Mutating a nanobody against a ricin B lectin domain-containing protein

The target was a ricin B lectin domain-containing protein from Orbiliaceae.

Target sequence: MSLESGRYFIRSKSTHYVLGRHYVEDRSLLPKKILGLSQTAGPPHWIIEKTSDGTYRMMVQGTYTGVIGDKLYAFLLPEPAPVEWILKAHPEHGENIYSIETKSGEGWTVEDQPESQINIHPAQDAPNQLFELVETTTWD

Starting nanobody, numbered sequentially along the chain: QLQLVESGGGLVQAGGSMRLSCAASRNFNINVAGWHRQAPGKQRELVAKIILGFWTYADSVKGRFTISRDNTKNTVYLQMNSLKVEDTAVYYCAAQKSGTKKDYWGQGTQVTVSS

All structures and binding outcomes described here were computed, and none was measured.

Trial 1. The starting nanobody, the first parent, received Ile51→Phe/Leu52→Arg in CDR2. Ile51 had rested against target Phe9 and Pro43, and Leu52 against target Phe9, Arg11, Val18 and Val134. The variant scored below the parent and could not be placed reliably on the target. Two larger side chains may have crowded this mostly nonpolar patch, though their effects could not be separated.

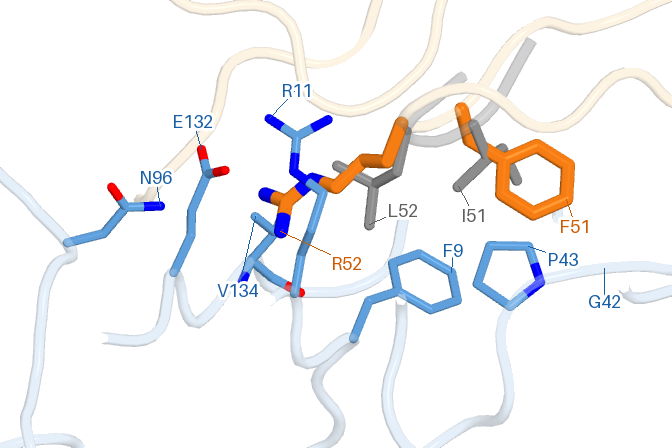
Leu52→Arg/Ile51→Phe laid onto the parent's pose near target Phe9, Arg11, Pro43 and Val134, with old side chains gray, new ones orange and target residues blue. The close-ups each come from a single predicted structure, whose polar contacts are dashed; the text counts only contacts that most of the models share.

Trial 2. Leu52→Gly/Ala94→Lys changed the same leucine along with a CDR3 alanine that touched target Trp139. Predicted binding was weaker, and no dependable binding mode emerged. Glycine leaves no side chain to cover target Val134, and lysine may have been too long for the alanine's space. Either could explain the loss.

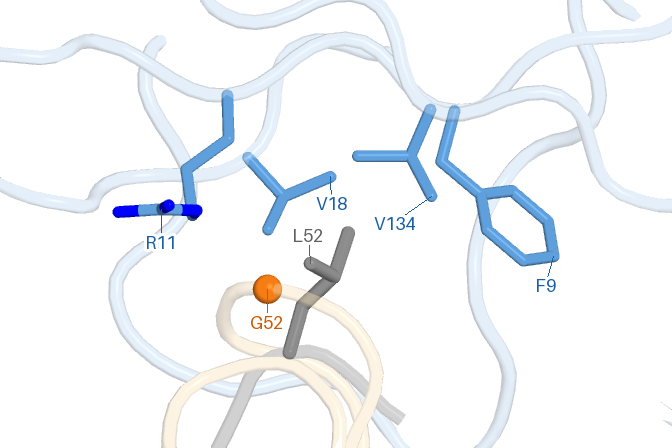
Leu52→Gly beside target Phe9, Arg11, Val18 and Val134.

Trial 3. Asn31→Gln/Phe54→Met altered a CDR1 residue that grazed target Arg11 and Glu132, and a CDR2 ring lying against target Val18, Ser38, Gln39, Thr40 and Pro43. The pair was predicted to be deleterious. The modelled complex was too uncertain to interpret, but flexible methionine may have filled the ring's site less well.

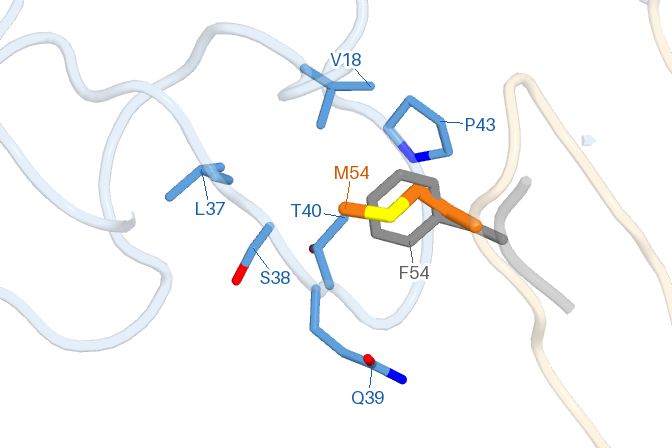
Phe54→Met among target Val18, Ser38, Gln39, Thr40 and Pro43.

Trial 4. Val32→Ile/Leu52→Lys replaced a CDR1 valine touching target Thr137 and Trp139, and the leucine beside target Arg11 and Val134. The mutations were predicted to stabilize the complex, and the variant became the parent. In a shifted pose, Ile32 met target Thr138 and Trp139. Lys52 formed a salt bridge with target Glu132, lay against Val134 and hydrogen-bonded through its backbone to Arg11. Binder Lys49 gained hydrogen bonds to the target backbone at Thr136 and Thr138, although it approached the like-charged Arg7, and binder Ile51 left target Phe9 and Pro43. Lysine plausibly suited position 52 because its slender chain kept a nonpolar contact while its tip reached an acid, but neither mutation was tested alone.

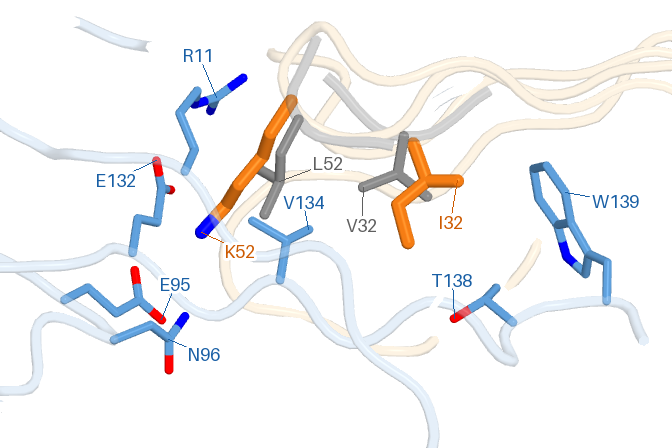
Leu52→Lys/Val32→Ile near target Arg11, Glu132, Val134, Thr138 and Trp139, with the old binder laid onto the new pose.

Trial 5. Thr56→Ala/Ala95→Pro changed two lightly engaged residues: Thr56 in CDR2 brushed target Phe9, and Ala95 in CDR3 brushed target Trp139. The variant scored far below the parent, with no reliable pose. Such faint contacts hardly explain the drop. Proline, which restricts the backbone and removes an amide hydrogen, may have distorted the base of CDR3.

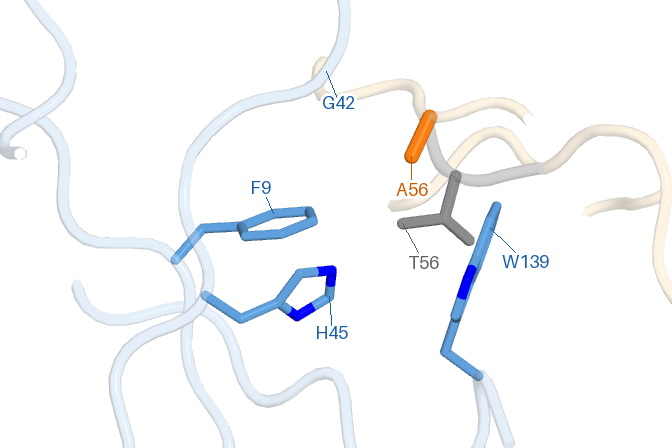
Thr56→Ala with target Phe9, Gly42, His45 and Trp139.

Trial 6. Asp103→Trp replaced a CDR3 residue that lay against target Trp139 and hydrogen-bonded to it. This single mutation was predicted to destabilize the complex severely, and the nanobody's placement became uncertain. A bulky indole probably could neither fit the aspartate's space nor replace it as a hydrogen-bond acceptor.

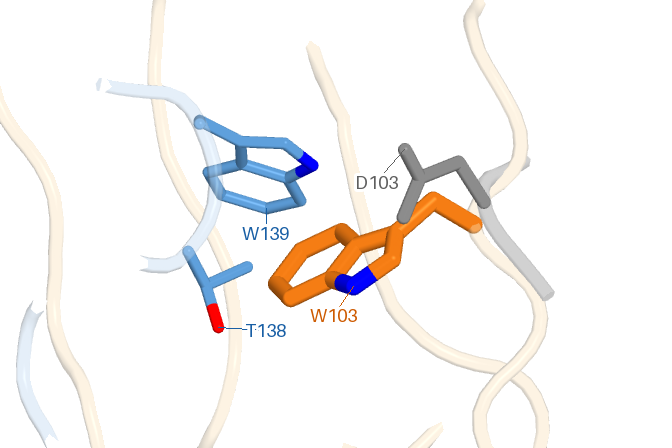
Asp103→Trp laid onto the parent's pose, beside target Thr138 and Trp139.

Trial 7. Ala33→Leu/Trp55→Ile involved a CDR1 alanine in marginal contact with target Trp139 and a CDR2 tryptophan that skimmed target Thr40 and Pro43. Predicted binding was stronger, and both mutations were carried forward. Leu33 still only grazed target Trp139, and Ile55 only Pro43, so the contacts did not explain the gain. A change in how the loops were supported is one possibility.

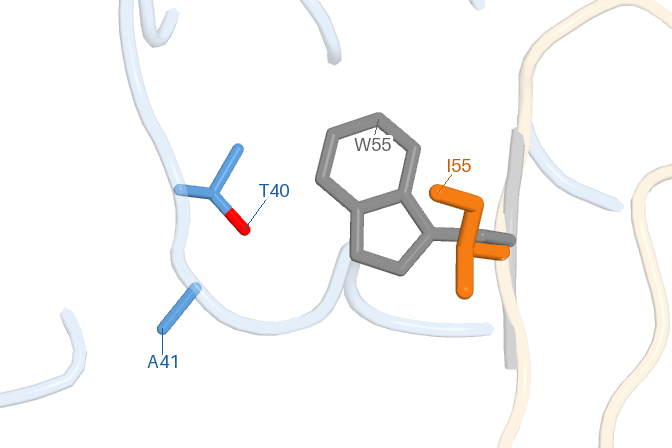
Trp55→Ile near target Thr40 and Ala41.

Trial 8. Ile51→Val/Phe54→Leu/Gln96→Arg spanned CDR2 and CDR3. In the parent, Ile51 touched target Val134 and Thr136, Phe54 covered target Phe9, Arg11, Val18, Pro43 and Val134, and Gln96 just reached target Thr138 and Trp139. The variant was expected to be a weaker binder. Arg96 settled against target Thr138, but Val51 made only glancing contacts and Leu54 lost target Val18 and Pro43. Shrinking two nearby hydrophobic residues may have loosened CDR2 without enough compensation.

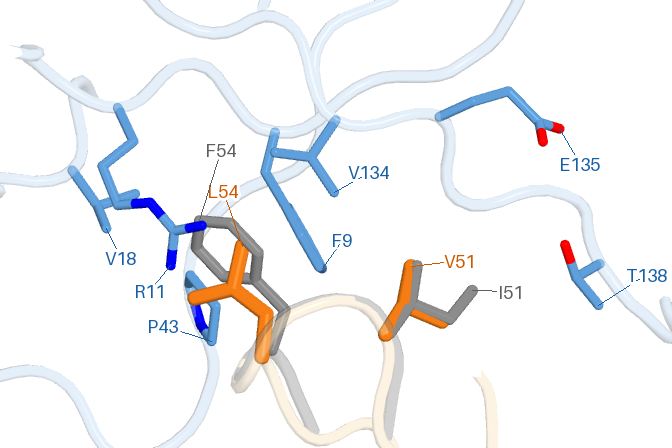
Phe54→Leu/Ile51→Val among target Phe9, Arg11, Val18, Pro43 and Val134.

Trial 9. Phe54→Val changed only the ring covering that patch around target Phe9 and Val134. Predicted binding was far weaker, and no trustworthy pose was found. Valine is hydrophobic but short and branched close to the backbone, so it probably could not reach across the patch.

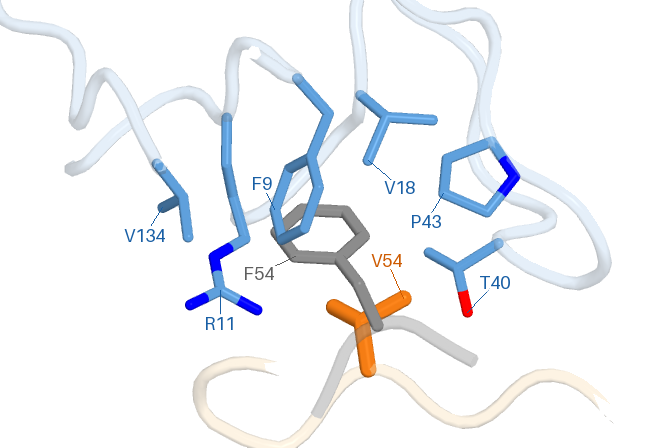
Phe54→Val with target Phe9, Arg11, Val18, Thr40, Pro43 and Val134.

Trial 10. Asn31→Tyr/Gln96→Arg replaced an asparagine that now had no steady target contact and the glutamine at the edge of target Thr138 and Trp139. The pair was predicted to be roughly neutral, and the parent was retained. Tyr31 found no partner, while Arg96 pressed more closely against both target residues. Closer contact alone evidently did not ensure a better prediction.

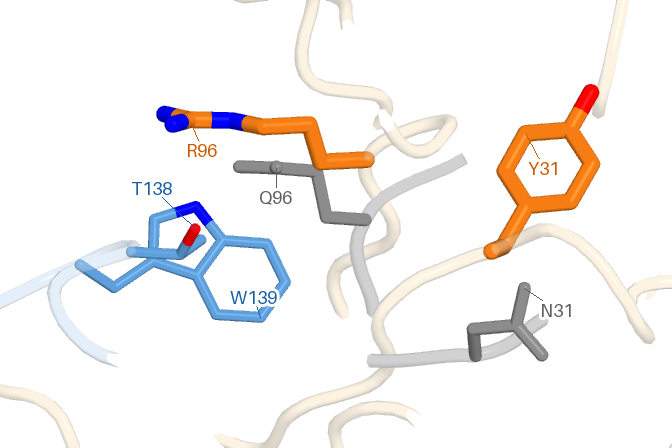
Gln96→Arg/Asn31→Tyr with target Thr138 and Trp139.

Trial 11. Ile51→Val/Gly53→Asp/Phe54→Leu changed the two hydrophobic residues on target Val134, along with a CDR2 glycine that had no regular partner. The variant scored above the parent and replaced it. Asp53 formed a salt bridge with target Arg11, Val51 met target Phe9, and Leu54 covered target Phe9, Arg11, Thr40, Pro43 and Val134. Binder Ile32 moved from target Thr138 to Thr136 and Thr137, and binder Lys49 traded its bonds to the target backbone for one to His45. Because Val51 and Leu54 also appeared in trial 8, the new charge pair is a plausible source of the difference. That trial also carried Arg96, however, so Asp53 was not isolated.

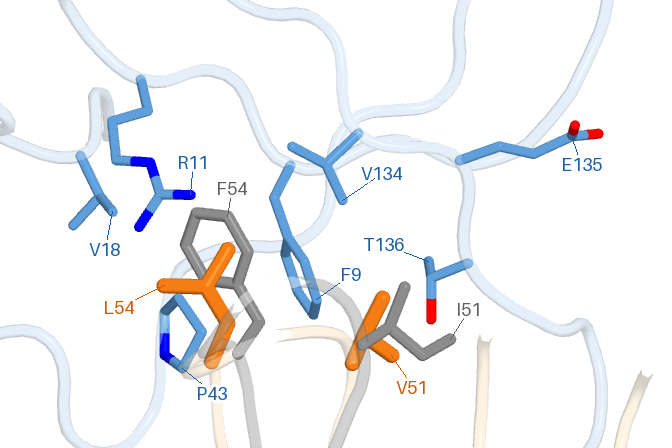
Phe54→Leu/Ile51→Val beside target Phe9, Arg11, Pro43, Val134 and Thr136.

Trial 12. Ile30→Lys/Ser98→Gln altered residues in CDR1 and CDR3 that made no lasting contact with the target. The pair was predicted to be beneficial and was kept. Lys30 formed a salt bridge with target Glu95, while Gln98 lay against target Glu135 and hydrogen-bonded to its backbone. The backbone of binder Gly99 also bonded to target Glu135. Binder Val51 gained target Val134, and binder Gln96 met target Trp139 as binder Ile32 and Asp103 lost it. The longer polar side chains may have helped by reaching unused partners at the rim.

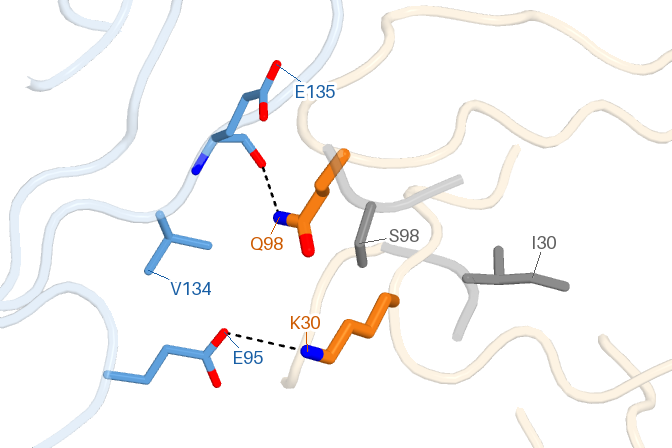
Ser98→Gln/Ile30→Lys near target Glu95, Val134 and Glu135, with the old binder laid onto the new pose.

Trial 13. Gly34→Lys/Gly99→Asn replaced a CDR1 glycine that grazed target Trp139 and the CDR3 glycine bonded to target Glu135. The variant was expected to be a much weaker binder. Lys34 made no steady contact, and Asn99 only brushed target Glu135, without the backbone bond. Target Trp139 lost binder His36 and Ala94 while gaining Thr56, and binder Lys49 no longer lay against target His45. Lysine may have disrupted the tryptophan's pocket, or the CDR3 loop may have needed glycine's flexibility.

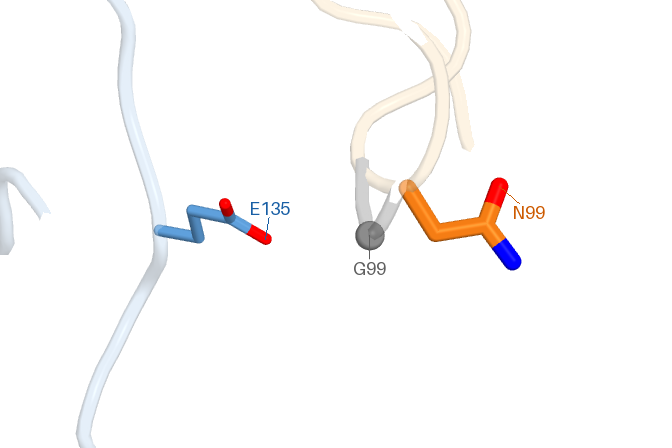
Gly99→Asn beside target Glu135.

Trial 14. Phe28→Ile changed a CDR1 residue with no persistent target contact. It was predicted to stabilize the complex and joined the parent. Ile28 also stayed clear of the target, but binder Ile32 and Asp103 regained target Trp139, and binder Gln96 left that ring to hydrogen-bond with target Thr137. The benefit was presumably indirect, perhaps through repacking of CDR1.

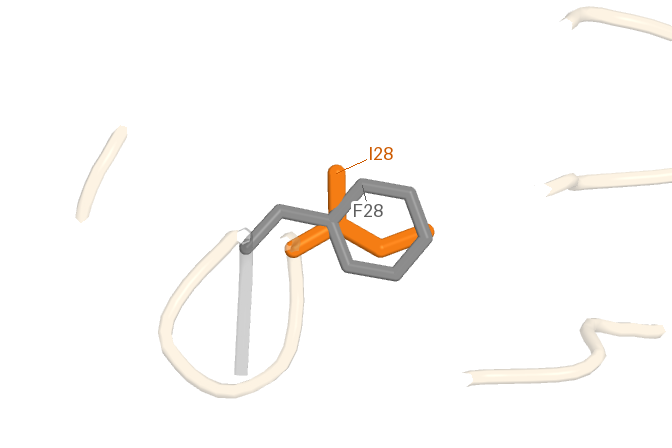
Phe28→Ile, with no target residue close enough to be drawn.

Trial 15. Thr100→Ser removed a methyl group from a CDR3 residue that had no steady partner on the target. Predicted binding was essentially unchanged, so the parent stayed. Ser100 found no partner either, which suggests that the methyl mattered little.

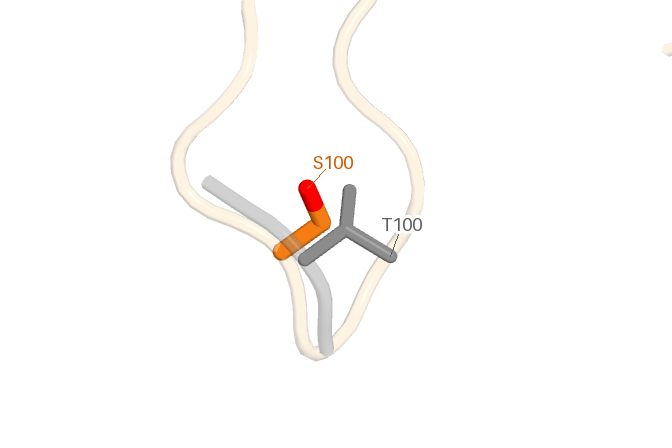
Thr100→Ser, with no target residue near enough to appear.

Trial 16. Ile55→Glu/Gln96→Arg/Thr100→Ser combined that mutation with two others. Ile55 had lightly touched target Thr40, Gly42 and Pro43, and Gln96 had hydrogen-bonded to target Thr137. The variant scored below the parent. Glu55 made a backbone-to-backbone hydrogen bond with target Gly42, Arg96 kept the bond to target Thr137, and binder Asp103 gained one to target Trp139. However, binder Leu46 and Trp105 lost that tryptophan, and binder Lys101 lost its salt bridge to target Glu135. These losses may have outweighed the new bonds. Glu55 is a suspect, since the other mutations had appeared in neutral variants, but it was not tested alone.

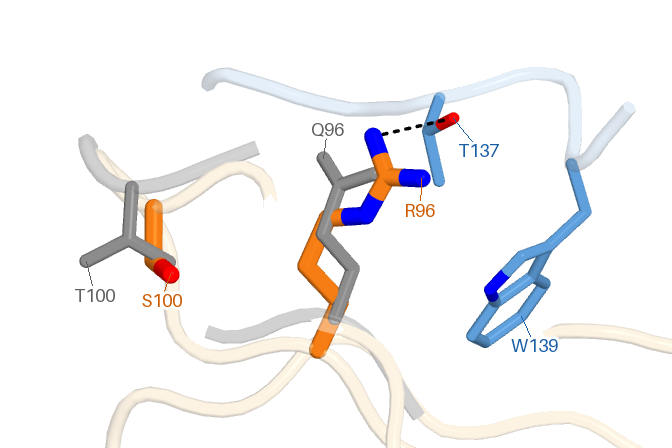
Gln96→Arg/Thr100→Ser with target Thr137 and Trp139.

The best design came from trial 14. It carried Phe28→Ile/Ile30→Lys/Val32→Ile/Ala33→Leu/Ile51→Val/Leu52→Lys/Gly53→Asp/Phe54→Leu/Trp55→Ile/Ser98→Gln. Its interface was modelled with confidence, and its predicted binding was far stronger than that of the starting nanobody.

Final sequence: QLQLVESGGGLVQAGGSMRLSCAASRNINKNILGWHRQAPGKQRELVAKIVKDLITYADSVKGRFTISRDNTKNTVYLQMNSLKVEDTAVYYCAAQKQGTKKDYWGQGTQVTVSS

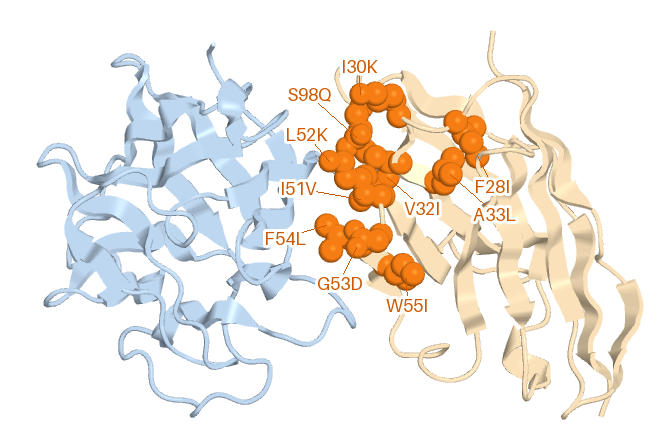
The whole final complex, with the target pale blue, the binder pale orange and side chains that differ from the start as orange spheres.

The predictions favored a binder that enclosed target Trp139, here using Ile32, His36, Leu46, Lys49, Ala94, Asp103 and Trp105. Several of these are framework residues, so the interface extended beyond the loops. Polar groups held the target stretch just before that tryptophan: binder Gln98, Lys101 and the Gly99 backbone engaged target Glu135, binder Gln96 bonded to target Thr137, and binder Lys49 bonded to target Thr136, the Thr137 backbone and nearby His45.

In CDR2, the favored pattern was hydrophobic side chains at 51 and 54 over target Phe9 and Val134, with complementary charges between them: Lys52 for target Glu132 and Asp53 for target Arg11. Isoleucine was preferred to phenylalanine at binder position 28, away from the interface. The case for binder Lys30 was less clear, since its salt bridge was not among the final contacts.

The predictions argued most directly against a short valine at binder position 54 and a bulky tryptophan at 103. With less certainty, because other mutations accompanied them, they also disfavored lysine at the small positions 34 and 94, proline at 95, glycine or arginine at 52, glutamate at 55 and the replacement of Gly99.